Interviewer: What is the starting design, and how does it sit on its target?

Designer: It is a nanobody of 115 residues against an HxlR-family transcriptional regulator from Bacillota. Every structure and outcome here comes from a structure prediction model, and none has been tested experimentally.

Interviewer: Here are the sequences, each numbered straight along its chain, without an antibody numbering scheme.

Target: MKEKCDQYEVCPMVLVQKMLSGKWKILILWYLNYGVLRFNELQKQLPNVSQKVLSRQLQSMEEDGIIHREVYPTVPPRVEYSLTEVGKKLIPILEMMHGFGAEYLESHR

Starting nanobody: QVQLQESGGGLVQAGGSLRLSCAVSGIPIKDYIMYWYRQAPGKQRELVAIIYRTGLLYYADSAKGRFTISRDNTKNTVYLQMDNLKPEDTAVYYCNAEFLIDEYWGQGTQVTVSS

Co-folded model of the target and the binder:
Amino acid sequence: MKEKCDQYEVCPMVLVQKMLSGKWKILILWYLNYGVLRFNELQKQLPNVSQKVLSRQLQSMEEDGIIHREVYPTVPPRVEYSLTEVGKKLIPILEMMHGFGAEYLESHR
Amino acid sequence: QVQLQESGGGLVQAGGSLRLSCAVSGIPIKDYIMYWYRQAPGKQRELVAIIYRTGLLYYADSAKGRFTISRDNTKNTVYLQMDNLKPEDTAVYYCNAEFLIDEYWGQGTQVTVSS
């Protein structure tokens, strides 16, 4: 039998909450669904995010295996971000969340 | 220059059907999130339907079961099939295209449902 979800160590929802915790992580995933982005291109989409905060959230997401960081050995080095195959599995979930938000916005303007 | 042009609106009796089209030029709709909105006189605009880049569909409660959003990427056109129309569906219907933070709007097409 599977363990109960009364301890946050192995509960799937606790894991997802931790994985998506962070002011910008859901938006980072959302914009990377459009394609591969460089750091500054991603920062442009995220109003008022500092370089330090964005870097920390990207590092956390890379460690969780939902985004991929690729470094090309140019001068200066070019760094690109993309969704992993695991990260892409989150996109349909985010699309349903987006649809809720779009409907809510129109109802509560 | 990006252009969205809605068509297919008109006057229809309650219980009838209409198919709206949104012909798009200047951008490939396959890369965009495509929306239908509507706005009745004196009311706030409301969401009708969304078709995502992945092909996933979302419908507002008022549209579920009666309306169908679809697209044809070869014709660069989005459709809204509206069945079992009711007088409360009377509104101007707008097409919208979204890419990242950018969006484009059509000018709208009038749908009038008589009782």

Which parts meet?

Designer: The site is mostly helical. The nanobody's CDR2 lies along the target's Glu95 to Glu103 stretch, while CDR3 covers the target's Tyr31, Tyr34 and Gln45. In CDR1, Ile33 and Tyr35 meet the target's Trp30 and His98, respectively. Framework Arg45 forms a salt bridge with the target's Glu106.

Interviewer: What does T54I do in CDR2?

Designer: The mutant ranks far worse than the start. Thr54 rests against the target's Glu95 and hydrogen-bonds to it. Isoleucine has no hydroxyl to offer that carboxylate, which may be why no reliable pose emerges.

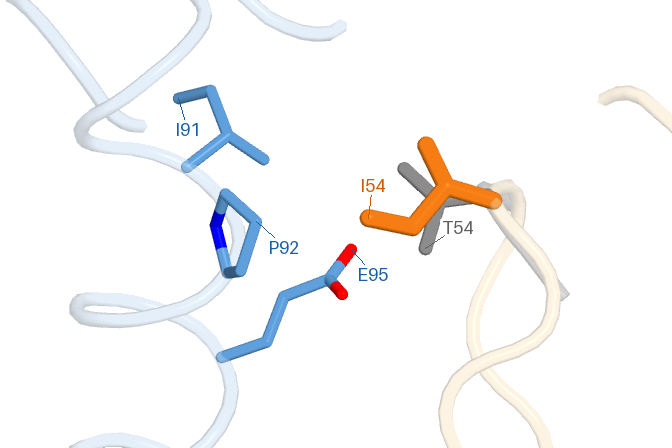
T54I beside the target's Ile91, Pro92 and Glu95, with the old side chain gray, the new one orange and target residues blue. These views use one predicted model apiece and draw its polar contacts as dashes; some don't hold up in repeat predictions, and the text doesn't count them.

Interviewer: And I101R, in CDR3?

Designer: That is a better predicted binder, and becomes the best design so far. Isoleucine only grazes the target's Tyr31 and Gln45, whereas arginine lies against both. Its longer reach and polar tip plausibly suit these polar neighbours.

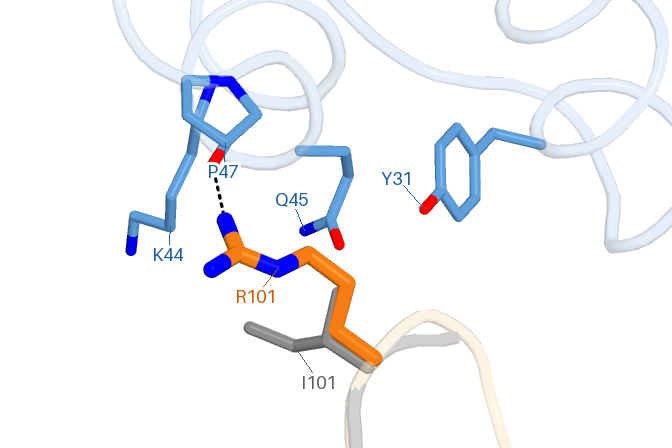
I101R with the target's Tyr31, Lys44, Gln45 and Pro47.

Interviewer: With Arg101 carried forward, how does Y52S+R101H fare?

Designer: It ranks far lower, with no dependable pose. Tyr52 in CDR2 normally contacts the target's Trp30, Glu95 and His98, and hydrogen-bonds to His98 and the backbone of Glu95 and Gly99. Serine is probably too short for that, but Arg101 changes too, so the causes are mixed.

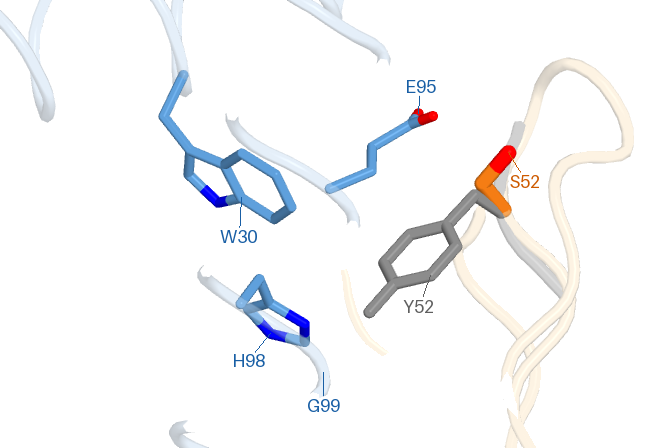
Y52S overlaid on the earlier pose, with the target's Trp30, Glu95, His98 and Gly99.

Interviewer: What about Y52N alone?

Designer: This mutant also ranks far worse, and the model cannot place it with confidence. Asparagine can form hydrogen bonds, so polarity alone seems insufficient. The site probably needs the tyrosine ring to fill space and hold the polar group in position.

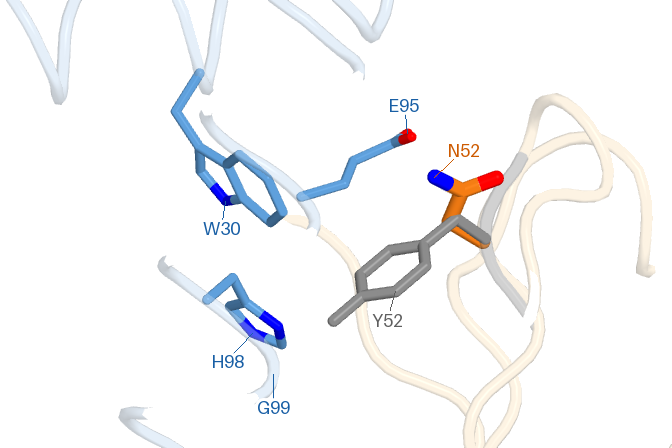
Y52N overlaid on the earlier pose, near the target's Trp30, Glu95, His98 and Gly99.

Interviewer: How does L100N do in CDR3?

Designer: It is a poorer predicted binder. Leu100 nestles against the target's Tyr31, Tyr34 and Gln45. Asparagine keeps the backbone hydrogen bond to Tyr34 but packs only against Tyr31. The binder's Arg101 gains hydrogen bonds to the target's Gln45, apparently too little to replace the nonpolar contact.

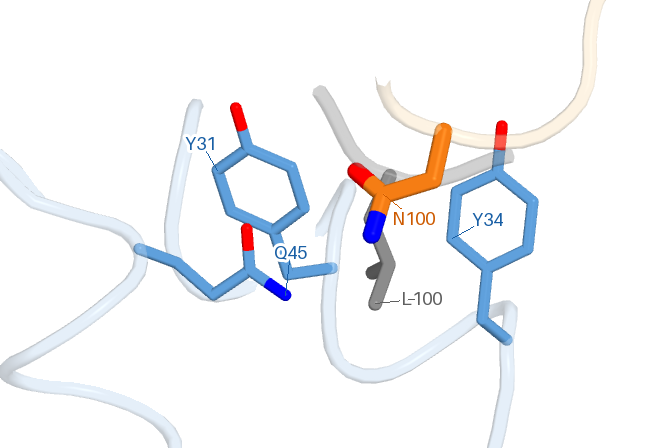
L100N among the target's Tyr31, Tyr34 and Gln45.

Interviewer: And E98M, in the same loop?

Designer: It ranks lower. The binder's Glu98 only brushes the target's Tyr34 and His98, and methionine makes no lasting contact. Yet the backbone bond from Leu100 to the target's Tyr34 disappears, as does Arg101's packing on the target's Tyr31. Glutamate may help hold the loop in shape.

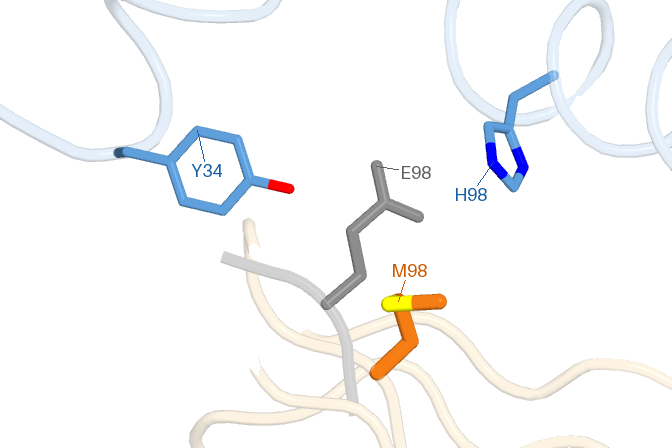
E98M near the target's Tyr34 and His98.

Interviewer: What happens with F99Y+L100M?

Designer: The pair ranks higher and becomes the best design so far. Tyr99 rests on the target's Tyr34 just as phenylalanine does. Met100 keeps all of leucine's contacts and also reaches the target's Leu37. A longer, flexible nonpolar chain may fit better, though neither mutation is tested alone.

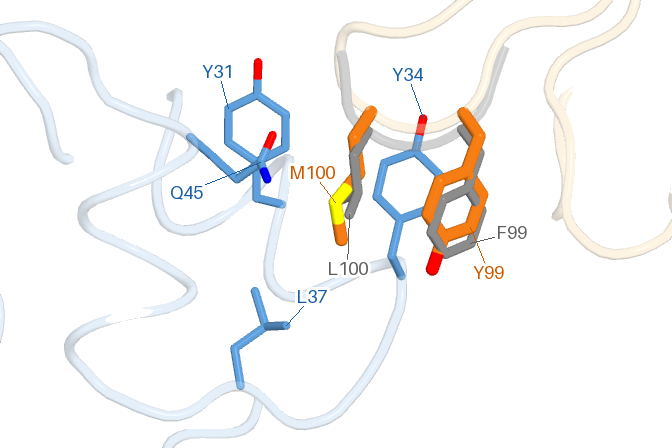
F99Y+L100M with the target's Tyr31, Tyr34, Leu37 and Gln45.

Interviewer: On that design, what does Y52H+T54I do?

Designer: It is a far poorer predicted binder. His52 keeps hydrogen bonds to the target's His98 and Glu95 backbone, but loses Trp30 and the Gly99 backbone. Ile54 spreads over the target's Ile91, Pro92 and Glu95, giving up threonine's hydrogen bond. The added packing does not appear to compensate.

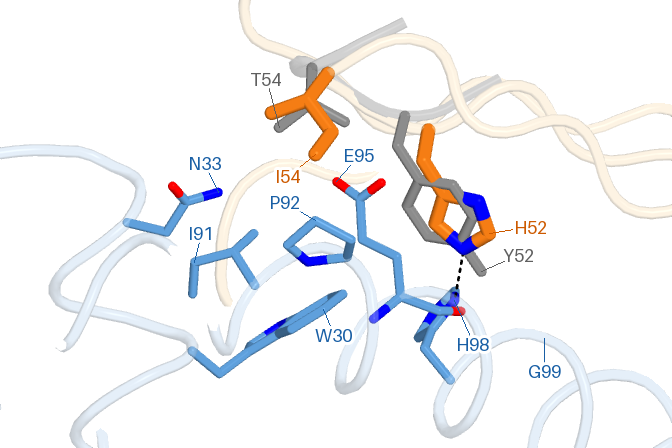
Y52H+T54I with the target's Trp30, Ile91, Pro92, Glu95, His98 and Gly99.

Interviewer: And Y52F+Y58A, both in CDR2?

Designer: That ranks far worse. Phe52 keeps the ring's packing but, lacking a hydroxyl, none of the hydrogen bonds. Tyr58 lies over the target's Gly99 and Glu103 and hydrogen-bonds to the latter, while alanine makes no stable contact. Either loss could be responsible.

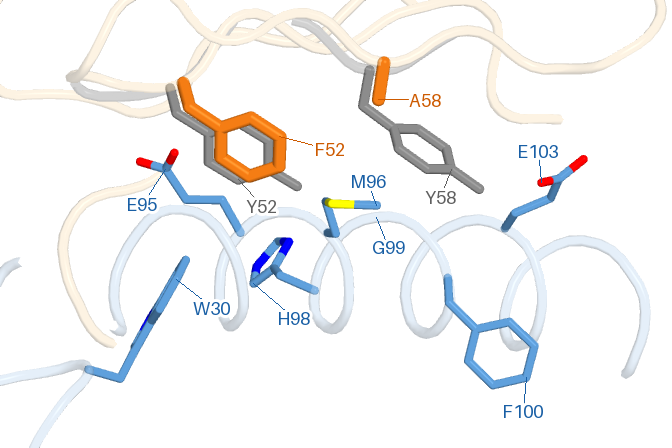
Y52F+Y58A with the target's Trp30, Glu95, His98, Gly99 and Glu103.

Interviewer: How does Y52H do by itself?

Designer: It ranks worse, though less severely than with T54I, which suggests Thr54 matters in its own right. Histidine keeps some of tyrosine's hydrogen bonds, but no longer packs against the target's Trp30 or His98, or bonds to Gly99. The smaller ring seems only a partial substitute.

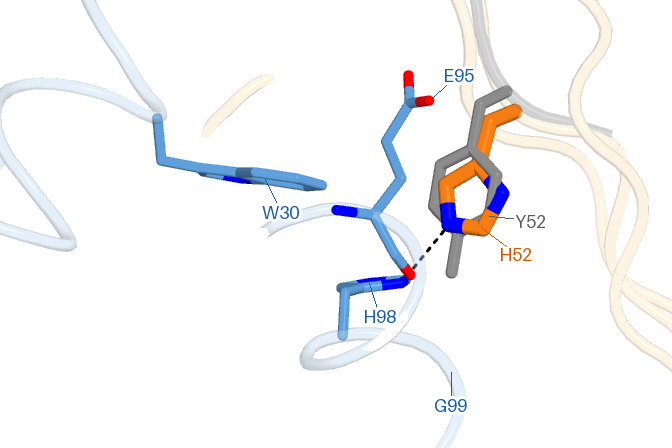
Y52H with the target's Trp30, Glu95, His98 and Gly99.

Interviewer: What comes of I50M+R101N?

Designer: The mutant ranks far lower and has no trustworthy pose. In the best design so far, Ile50 in CDR2 skims the target's His98, Gly99 and Ala102, while Arg101 contacts the target's Tyr31 and hydrogen-bonds to its Lys44 backbone. Asparagine may fall short, or methionine may disturb the fit.

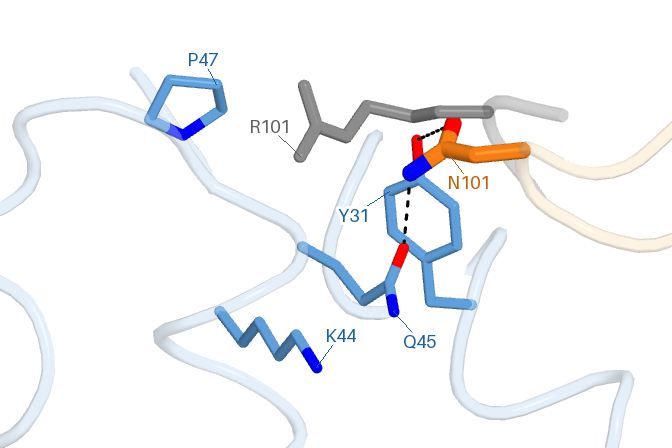
R101N with the target's Tyr31, Lys44, Gln45 and Pro47.

Interviewer: And I33W+R101H, across CDR1 and CDR3?

Designer: This is a much poorer predicted binder. Trp33 adds the target's Tyr34 to its Trp30 contact, but the binder's Tyr52 loses Trp30, Arg53 loses its packing on Tyr34, and Tyr35 loses its hydrogen bond to the target's His98. That looks like crowding. His101, meanwhile, only grazes the target's Gln45 and may share the blame.

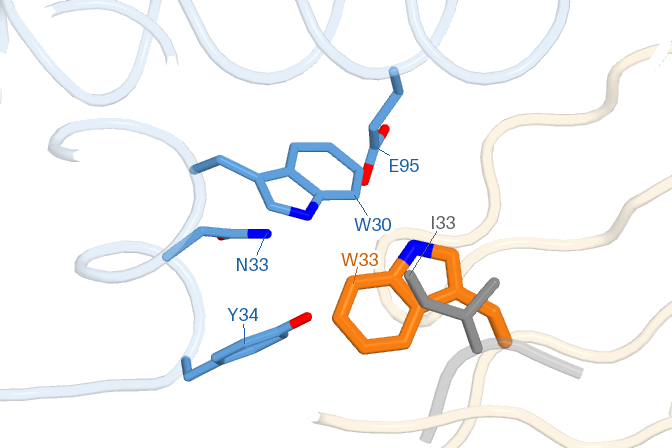
I33W with the target's Trp30, Asn33, Tyr34 and Glu95.

Interviewer: Where does L56I+R101Y land?

Designer: It ranks far lower. Leu56 in CDR2 touches the target's Pro92 and Glu95, while isoleucine keeps only Pro92. Tyr101 leans on the target's Gln45 but gives up Tyr31 and the Lys44 backbone bond, and the binder's Met100 slips off the target's Leu37. Both loops seem to lose grip.

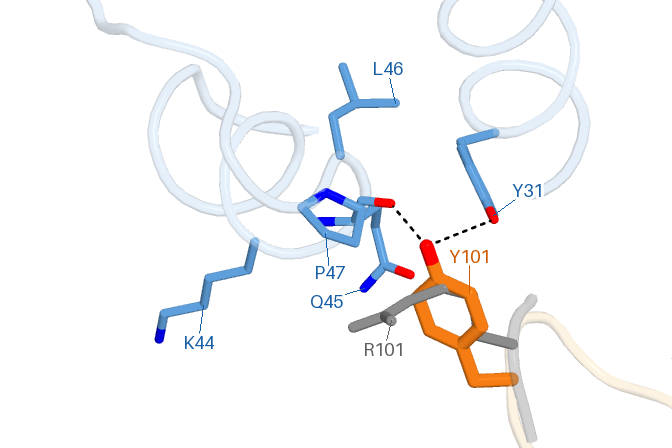
R101Y with the target's Tyr31, Lys44, Gln45 and Pro47.

Interviewer: What about I50M+Y58F?

Designer: That pair ranks far worse. Phe58 still covers the target's Gly99 and Glu103 but cannot hydrogen-bond to the glutamate. Met50 presses on the target's His98, and the binder's Tyr35 loses that residue. The framework contacts shift too, bringing the binder's Glu46 near the target's like-charged Glu106. The two mutations' effects cannot be separated.

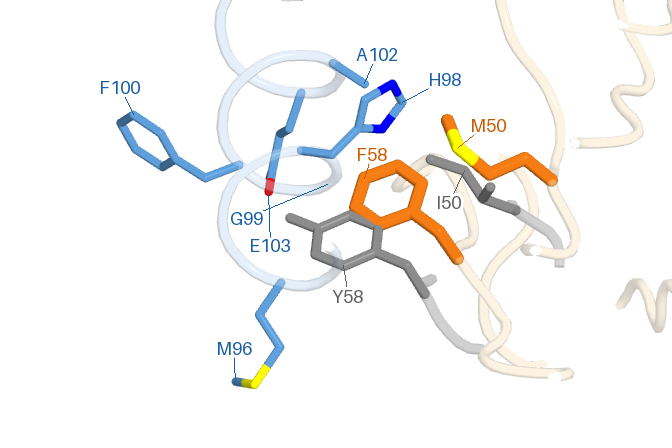
I50M+Y58F with the target's His98, Gly99, Ala102 and Glu103.

Interviewer: And Y58M+R101Q?

Designer: It is a far poorer predicted binder. Met58 touches the target's Glu103 without a hydrogen bond and leaves Gly99. Gln101 bonds to the target's Gln45 backbone instead of Lys44's and loses Tyr31. The binder's Tyr35 and Tyr37 also lose the target's His98 and Glu106, suggesting a wider loosening.

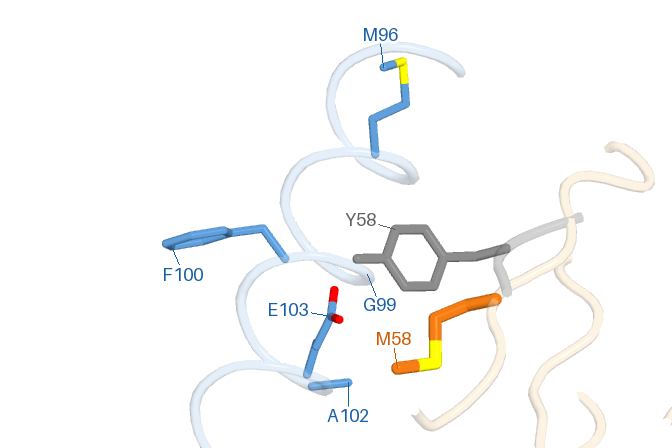
Y58M with the target's Met96, Gly99 and Glu103.

Interviewer: How does Y99R+M100D fare?

Designer: It ranks much lower. Arg99 still lies on the target's Tyr34. Asp100 keeps the backbone bond and adds a hydrogen bond to the target's Gln45, but sheds all of methionine's packing. As with asparagine, a short polar side chain seems ill-suited here, although Arg99 may contribute.

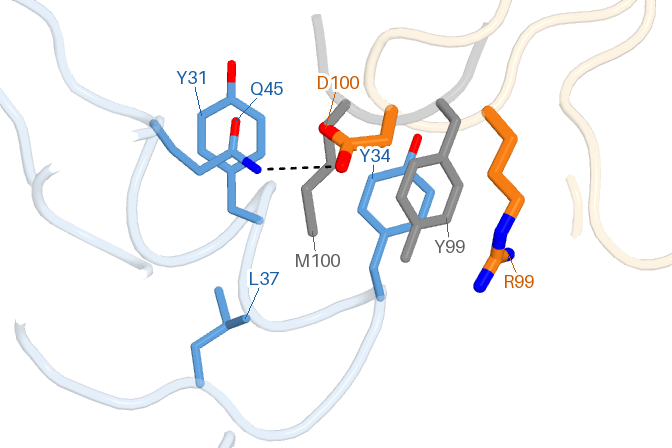
Y99R+M100D with the target's Tyr31, Tyr34, Leu37 and Gln45.

Interviewer: What does Y35F+L56F do?

Designer: This mutant ranks better and becomes the best design so far. Phe35 stays against the target's His98 without tyrosine's hydrogen bond, and the binder's Glu98 now bonds to that histidine while Ile33 packs against it. Phe56 trades the target's Pro92 for Met96, a good partner for an aromatic ring, and keeps Glu95. Framework Asp61 also leaves the target's Glu103, losing a backbone bond but perhaps easing repulsion. Either mutation could drive the gain.

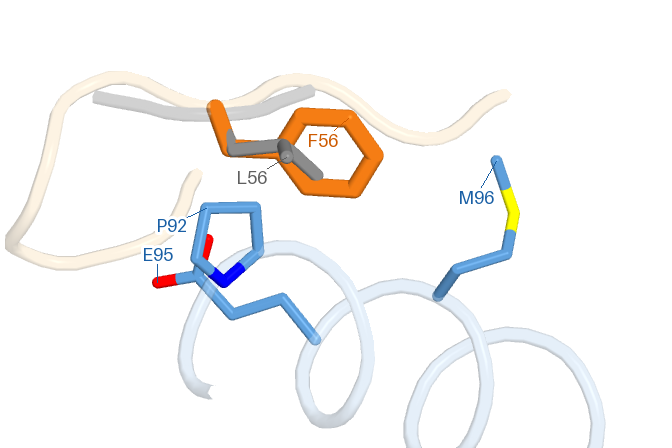
L56F with the target's Pro92, Glu95 and Met96.

Interviewer: With both phenylalanines kept, what about Y58D+Y99R?

Designer: It ranks far worse. Tyr58 now covers the target's Met96 and Gly99 and bonds to Glu103. Aspartate scarcely reaches Gly99, and its charge may be unwelcome near that glutamate. Arg99 keeps the contact with the target's Tyr34, so the visible damage is mainly at 58, though neither mutation is isolated.

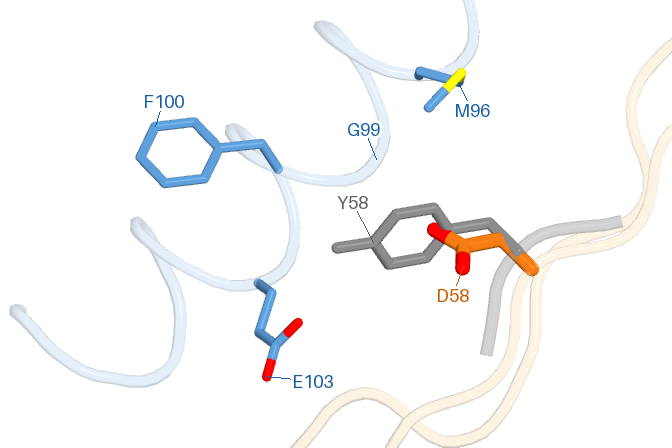
Y58D with the target's Met96, Gly99, Phe100 and Glu103.

Interviewer: And Y52S+Y99W?

Designer: The pair is a far poorer predicted binder, with no settled pose. Serine again removes the ring that spans the target's Trp30, Glu95 and His98. That is a likely cause, and it leaves tryptophan's fit against the target's Tyr34 unknown.

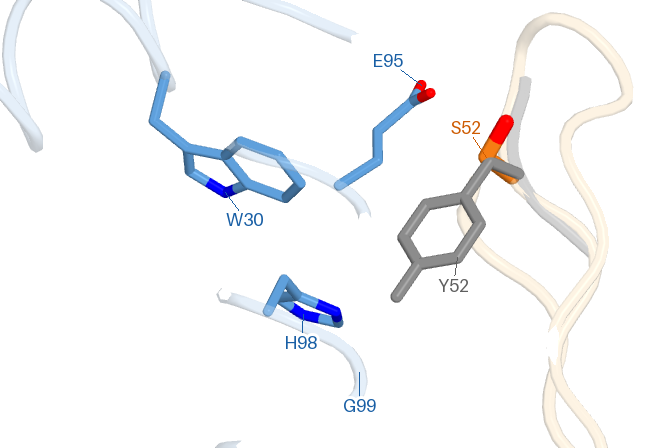
Y52S overlaid on the earlier pose, beside the target's Trp30, Glu95, His98 and Gly99.

Interviewer: Which design is best overall?

Designer: The one carrying Y35F+L56F+F99Y+L100M+I101R. It ranks far better than the start, and its interface is predicted with confidence.

Final nanobody: QVQLQESGGGLVQAGGSLRLSCAVSGIPIKDYIMFWYRQAPGKQRELVAIIYRTGFLYYADSAKGRFTISRDNTKNTVYLQMDNLKPEDTAVYYCNAEYMRDEYWGQGTQVTVSS

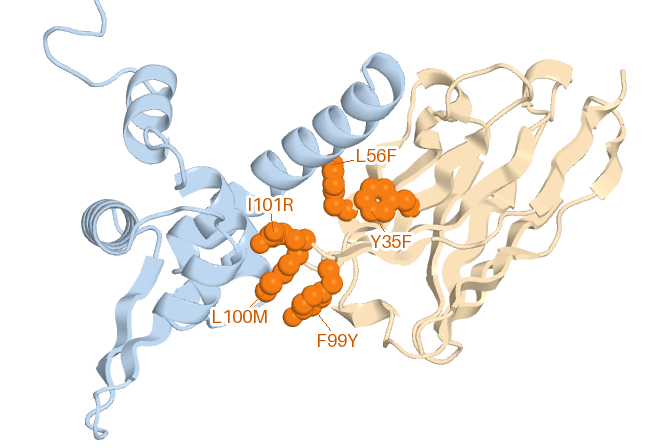
The final complex, with the target pale blue, the binder pale orange and the side chains that differ from the start as orange spheres.

Interviewer: So what does this target want from a binder?

Designer: In CDR2, the predictions favor Tyr52, whose ring and hydroxyl together engage the target's Trp30, Glu95, His98 and Gly99, and Thr54, a small hydrogen-bonding partner for Glu95. They also favor Tyr58 against the target's Glu103, although it is only ever replaced alongside another mutation.

In CDR3, they favor a long nonpolar residue at 100, among the target's Tyr31, Tyr34 and Leu37, and arginine at 101, reaching the target's Tyr31, Gln45, Pro47 and Lys44 backbone. Glu98 is worth keeping, and an aromatic ring at 99 rests on the target's Tyr34. Phenylalanines at 35 and 56 are favored as a pair, facing the target's His98 and Met96. The salt bridge from framework Arg45 to the target's Glu106 persists, but is never tested.

The predictions argue against smaller residues at 52, isoleucine at 54 and short polar residues at 100. On weaker evidence from paired mutations, they also discourage tryptophan at 33, methionine at 50, arginine at 99 and giving up Arg101.